# Design review: a minibinder for a DjlA N-terminal domain-containing protein

The starting design was a 74-residue helical minibinder that rested mainly through its second and third helices on the target, a co-chaperone DjlA N-terminal domain-containing protein from a BD1-7 clade bacterium. Nothing here was measured; all structures and outcomes are predictions.

Target sequence, possibly one domain of the protein: MIKAIQQFFEQSLTSTSPHSEDELNLATAALLVEVMVADDHGGELERAQLIKLLEKEFAVDVDHVEELLTHAEASVKESNDLYQFTRQINDNFQYPEKTHLIEALWRIAYADGRLDKYEEYTIRKISELLYVHHNDFIKAKITARSSND

Starting binder: SRRLRRAARRLLRLLRRLARAARGTEAGEAARLLRRQFRQAMRNPALSIQRKRRIYRGSRTLYREIRAMWRASQ

Folding the sequences together gives this model.
């Protein structure tokens, strides 16, 4: 654990500059939206939970979160694949940040108290594109389900 | 930003509590190191807001891993 903490901060402090905050935030929000709409029934409740999650878990400014989410929804509609979003995450996130995102995806999927097959498939595909290990994918699922109790 | 500052203060409190609860263990040492490194990063004016947000996200994941390690040893 000590080495993992040391490596995280060393890598985070010596990384090349990320894309603009807006681009990385947009990719993060777009992946959350992909899961929210995976089974064609996103609602005002799921959207409100996504807003809270962006604010609390990803430290998105409350003054900009609504605009960010609107742009993410539009980008998801226009996109034919996940690559444009997962590439931004891979270029700018360290591994702990990726597992944090996978957990957030599971929280969205469990928001209404049930897991849809399309949501699970979408999260699995995102996890694979982010190179998240199967064990950490499962841990994130278990953790997110417990948080929704 | 104001949201990041609030989130950072909350994580620092969580790390302090975990470090105290797990004092004298590997989890306690890890929580203390993470708290120190995270605080230093958040106080560093040379770091962009985007880099600070990334550090916050990863630090929160590391906090949960340390907490899980501590709980498993109970």
């Amino acid at each position: 654990m000590i080495k993992a903490i040391q490596q995280f901060f060393e890598q985070s402090l010596t990384s090349t500059s990320p894309h603009s905050e807006d681009e990385l935030n947009l990719a993060t929000a777009a992946l959350l939206v992909e899961v929210m709409v995976a089974d064609d029934h996103g609602g005002e409740l799921e959207r409100a939970q996504l807003i809270k999650l962006l604010e609390k878990e990803f430290a998105v400014d409350v003054d900009h979160v609504e605009e960010l989410l609107t742009h993410a929804e539009a980008s998801v509609k226009e996109s034919n694949d996940l690559y444009q979003f997962t590439r931004q995450i891979n270029d700018n996130f360290q591994y702990p940040e990726k597992t944090h995102l996978i957990e957030a995806l599971w929280r969205i999927a469990y928001a209404d108290g049930r897991l849809d097959k399309y949501e699970e498939y979408t999260i699995r595909k995102i996890s694979e594109l982010l190179y998240v290990h199967h064990n950490d994918f499962i841990k994130a699922k278990i953790t997110a389900r417990s948080s929704n109790d | 930003s104001r949201r990041l500052r609030r989130a950072a203060r909350r994580l620092l409190r969580l790390l302090r509590r975990l470090a105290r609860a797990a004092r004298g263990t590997e989890a306690g040492e890890a929580a203390r190191l993470l708290r120190r490194q995270f605080r230093q990063a958040m106080r560093n004016p040379a770091l962009s807001i985007q880099r600070k947000r990334r550090i916050y996200r990863g630090s929160r994941t590391l906090y949960r891993e340390i907490r899980a390690m501590w709980r498993a040893s109970q």

Binder L33 and L34 on helix 2, with I55, L62, I66 and M69 on helix 3, covered a hydrophobic patch formed by target M1, I2, I5, F8 and F9. Helix 3 also presented a row of arginines to an acidic surface that included target E21, E57, E97 and E103.

## The middle of helix 3

The first variant made the substitution R57N. Binder R57 had lain against target F58, F93 and H100 and formed a salt bridge with E97. The change appeared to help predicted binding greatly. N57 stayed against target H100 and hydrogen-bonded to the backbone of target E57. Nearby, binder S48, Q50 and R53 gained hydrogen bonds to target E21, N25 and the K56 backbone, respectively, although R53 lost its salt bridge to E21. The shorter side chain may have let the helix settle more favorably. This variant became the running best.

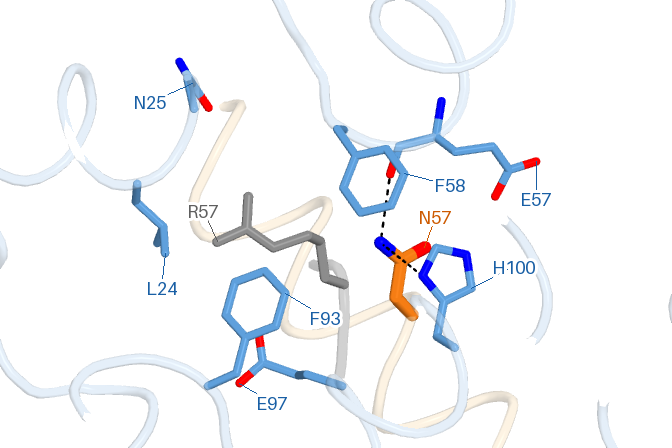
R57N beside target E57, F58, F93, E97 and H100, with the old side chain gray, the new one orange and target residues blue. Only one of the repeated predictions is pictured each time, with dashes for its possible hydrogen bonds; the text goes by what most predictions agree on, which may be fewer bonds.

The next variant combined R53W and S59R. Binder R53 had hydrogen-bonded to the target K56 backbone and touched E57, F58 and A59, while binder S59 had only grazed target F8 and F9. Once both substitutions were made, the binder was predicted to grip far more loosely than the running best. No reliable bound arrangement emerged. Either larger side chain could have crowded the interface, but their effects could not be separated.

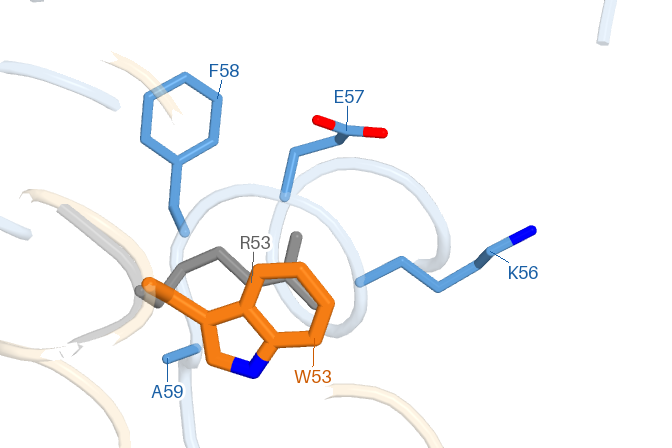
R53W, laid onto the earlier design's pose, with target K56, E57, F58 and A59.

R54V was paired with G58M. Binder R54 had contacted target L24 and F93, hydrogen-bonded to the N92 backbone and formed a salt bridge with E97. Binder G58 had made faint contact with target F8, P96 and E97. Carrying this pair, the binder was predicted to bind far worse than the running best. Again it could not be placed with confidence. Valine cannot make arginine's polar interactions, and methionine may not fit where glycine sat, so either could have been responsible.

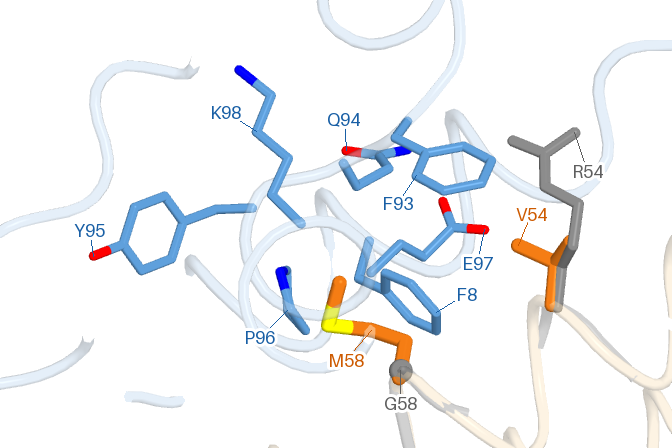
R54V and G58M, laid onto the earlier design's pose, with target F8 and the stretch from F93 to K98.

## Helix 2 and the later turns of helix 3

L33F enlarged a binder residue that had rested on target I2 and I5. It left predicted binding essentially unchanged. F33 kept those contacts and also reached target Q6, which suggested that leucine already covered the useful hydrophobic surface. L33 was retained.

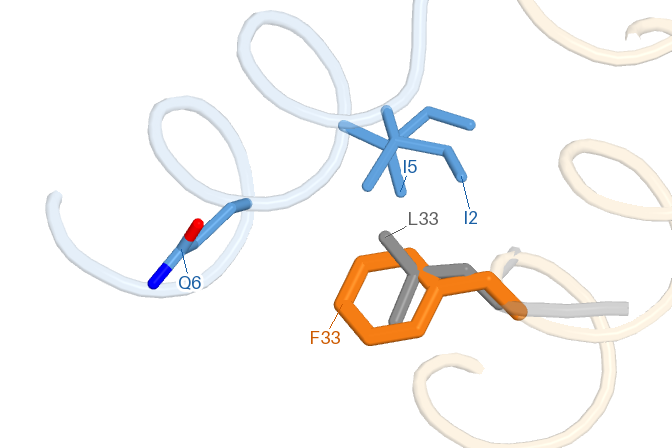
L33F with target I2, I5 and Q6.

E29D and E65R came together. Binder E29 had touched target I2, and binder E65 had sat near the like charge of target D136. Within the binder, these changes decreased predicted affinity. D29 scarcely reached I2, R65 only brushed target M1, Y95 and D136, and binder R51 lost its hydrogen bond to the target S12 backbone. Reversing the charge had produced no salt bridge with D136, though this variant alone could not show which substitution did the harm.

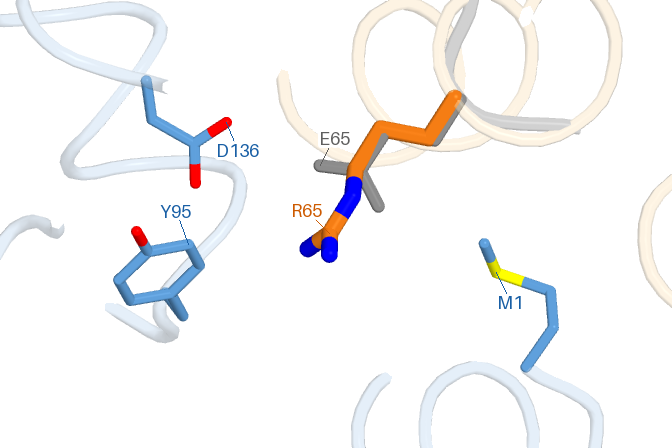
E65R with target M1, Y95 and D136.

R64A shortened a binder side chain that had formed a salt bridge with target E103. The computed verdict was a probable impairment. A64 made no lasting contact with the target, so the lost charge pair was the likely cause.

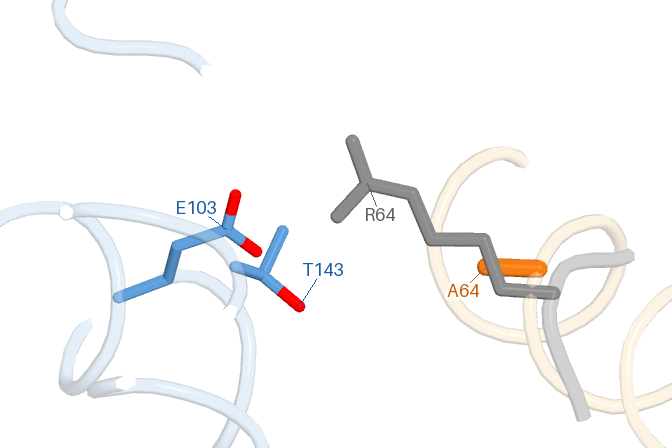
R64A with target E103 and T143.

## The early turns of helix 3

R53E reversed the charge of the binder residue that had bonded to the target K56 backbone and lain along E57, F58 and A59. It appeared to hurt predicted binding severely. E53 kept only the contact with A59, while the hydrogen bonds from binder S48 to target E21 and from binder T61 to the target P96 backbone disappeared. A carboxylate was probably unwelcome so near target E57 and E21.

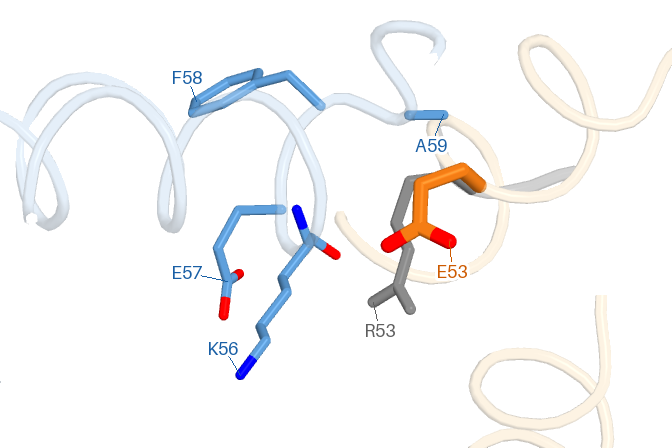
R53E with target K56, E57, F58 and A59.

R51F replaced a binder arginine that had hydrogen-bonded to target T16 and the S12 backbone. With it in place, the modelled grip was looser than that of the running best. F51 leaned on S12 without either bond. Binder I55 shifted from target S12 to F8, and binder L62 picked up target I5, but the added nonpolar contact apparently did not repay the lost hydrogen bonds.

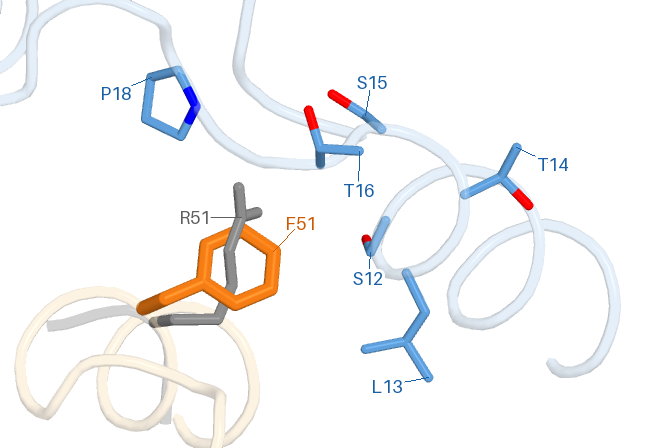
R51F with target S12 through T16 and P18.

## Contacts along helices 2 and 3

E29D was then made alone, shortening the binder side chain that had touched target I2. This variant was predicted to bind like the running best and was not kept. D29 largely withdrew from I2, and binder R60 gained a salt bridge with target E103. The neutral result pointed to E65R as the likelier liability in the earlier pair.

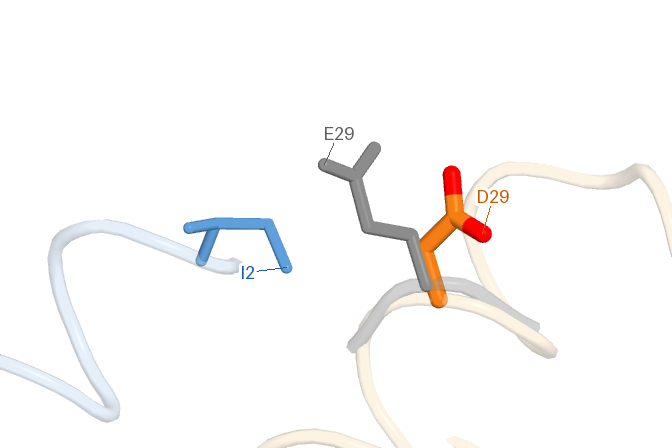
E29D with target I2.

Another variant joined R54L to R64A. Binder R54 had engaged target L24, N92, F93 and E97, and binder R64 had paired with target E103. Together the substitutions greatly weakened predicted binding. L54 still touched L24 and F93, but the polar links to N92, E97 and E103 were gone, as was the bond from binder Q50 to target N25. The loss exceeded that from R64A alone, suggesting that hydrophobic contact was not enough at position 54.

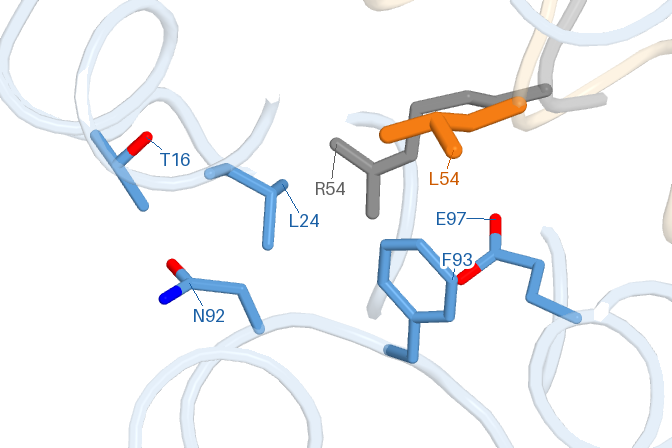
R54L with target T16, L24, N92, F93 and E97.

Q37L and R53Q were made together. Binder Q37 had rested against target F9, while binder R53 had run along target K56 to A59. These changes sharply increased the binder's predicted affinity. L37 stayed on F9, and Q53 kept the contacts with E57, F58 and A59 without the bond to the K56 backbone. Leucine plausibly suited the aromatic ring better, and glutamine could fill its site without glutamate's negative charge, but neither substitution was isolated. Both joined R57N in the running best.

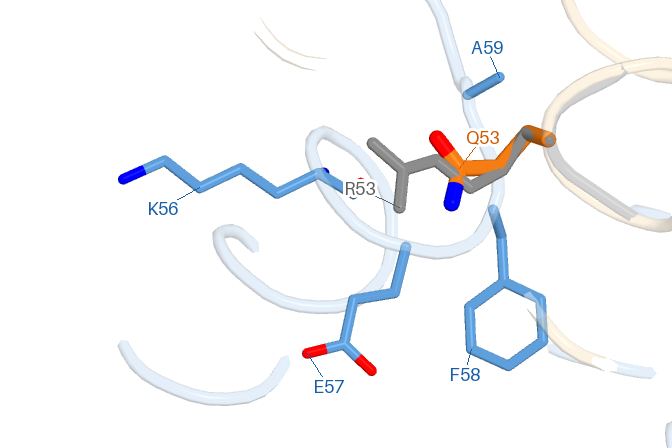
R53Q with target K56, E57, F58 and A59.

R54K kept the positive charge on the binder residue that had contacted target L24, N92, F93 and E97. The prediction was a probable impairment, and a large one. K54 retained the backbone hydrogen bond to N92 and the salt bridge to E97, although binder S48 lost its bond to target E21. The contacts did not explain so large a drop; the reach and flat shape of arginine's guanidinium group may have mattered.

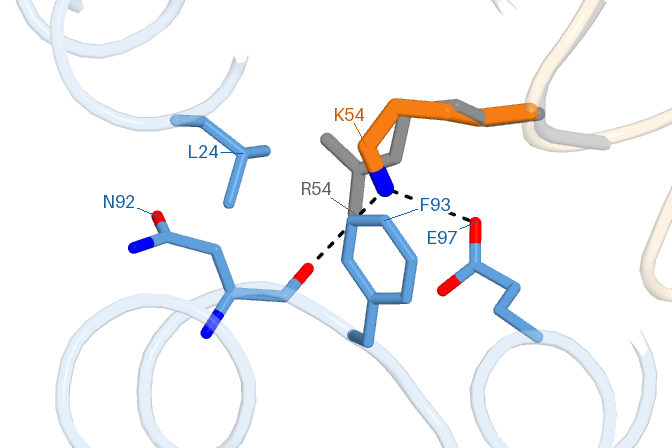
R54K with target L24, N92, F93 and E97.

Q50M replaced a binder amide that had touched target E21 and A59 and hydrogen-bonded to N25. In the model, it seemed to hurt binding. M50 lay against target E21, L24 and N25 but made no hydrogen bond, which suggested that this site preferred a polar partner.

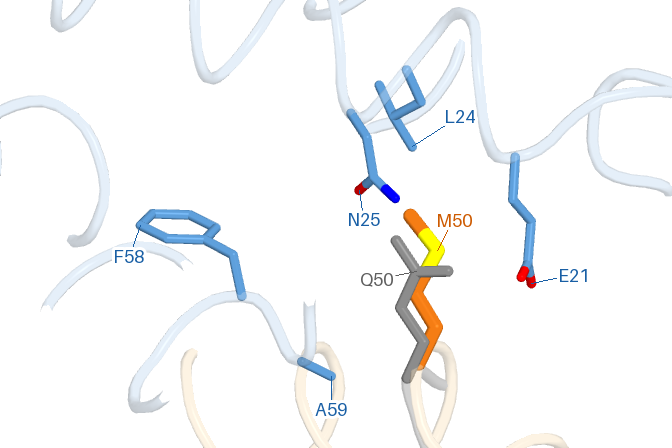
Q50M with target E21, L24, N25, F58 and A59.

E29D was repeated on the updated running best, in which binder E29 only skimmed target I2. Once it was made, the binder was expected to grip about as tightly as before. D29 had the same marginal contact, consistent with a position that contributed little. E29 stayed.

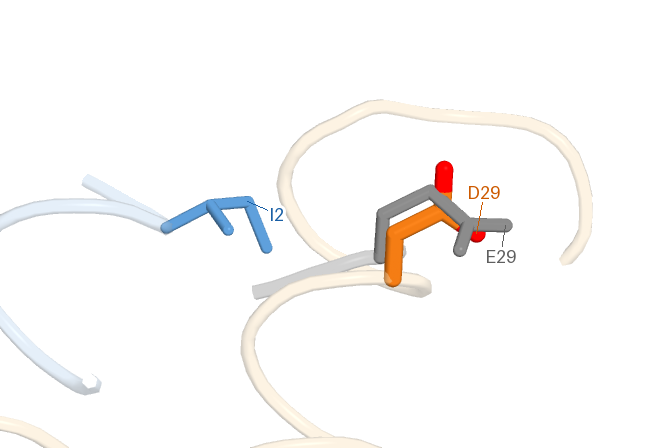
E29D beside target I2.

## The surface around target P96 and D136

T61Y put an aromatic ring where binder T61 had touched target P96 and hydrogen-bonded to its backbone. Carrying it, the binder was predicted to bind better than the running best. Y61 spread across target Y95, P96, T99 and D136 and hydrogen-bonded to D136. Binder L62 gained contact with target I5 and binder E65 formed a salt bridge with target K139, while binder R54 lost touch with target L24. A broad ring with a polar tip probably suited this mixed surface, and T61Y was carried forward.

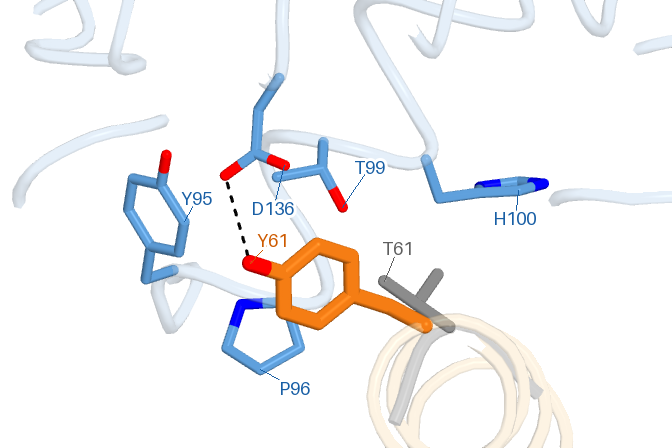
T61Y with target Y95, P96, T99, H100 and D136.

E65W replaced the binder glutamate that had paired with target K139 while sitting near the like-charged D136. It left predicted binding about the same and was not kept. W65 lay against target M1 and A4. Binder E26 also reached M1 and binder R60 paired with target E103, but binder L62 lost target I5. The gains may simply have balanced the losses, including the K139 salt bridge.

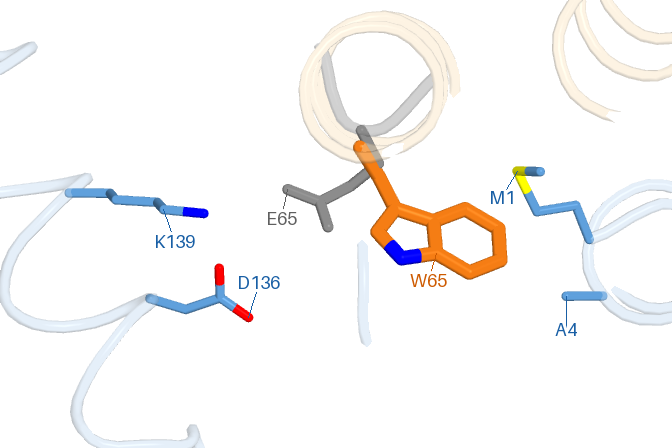
E65W with target M1, A4, D136 and K139.

Y61R exchanged the binder ring that had covered target Y95, P96, T99 and D136 for a flexible, charged chain. The change lowered predicted affinity. R61 touched target P96, T99 and H100, hydrogen-bonded to T99 and formed a salt bridge with E103, while binder R64 gained a bond to target T143. However, position 61 left Y95 and D136, and the links from binder N57 to target H100 and from binder E65 to target K139 were lost. The new polar contacts were apparently worth less than the arrangement around tyrosine.

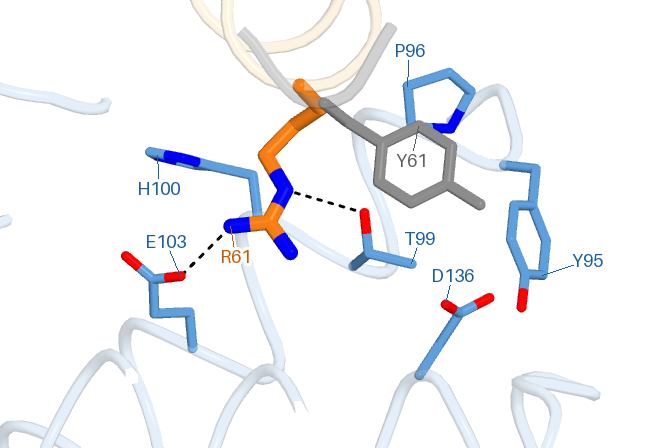
Y61R with target Y95, P96, T99, H100, E103 and D136.

## The interface as a whole

The best design overall carried Q37L, R53Q, R57N and T61Y. It was predicted to bind far better than the starting design, and its interface was modelled with confidence.

Final binder: SRRLRRAARRLLRLLRRLARAARGTEAGEAARLLRRLFRQAMRNPALSIQRKQRIYNGSRYLYREIRAMWRASQ

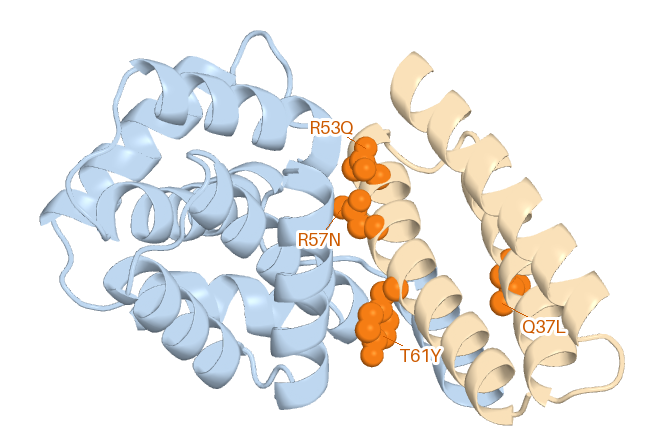
The whole final complex, with the target pale blue, the binder pale orange and the side chains that differ from the start as orange spheres.

The predictions favored nonpolar cover over the target's N-terminal patch, supplied by binder residues including L33, L34, L37, F38, I55 and L62, alongside specific polar contacts from helix 3. The clearest preferences in the binder were a short amide at 57, arginine at 54 facing target N92 and E97, and tyrosine at 61 reaching from target P96 to D136. The predictions also favored keeping the hydrogen-bonding binder residues Q50 and R51, and R64 opposite target E103. Leucine at 37 and glutamine at 53 were supported only as a pair.

The changes to avoid, on these predictions, were a negative charge at binder position 53, replacement of R54 even by lysine, nonpolar substitutes at 50, 51 and 64, and arginine at 61 or probably 65. Bulky substitutions at 53, 58 and 59 remained suspect, though they were seen only in combinations. Aspartate at 29, phenylalanine at 33 and tryptophan at 65 were tolerated but offered no predicted gain.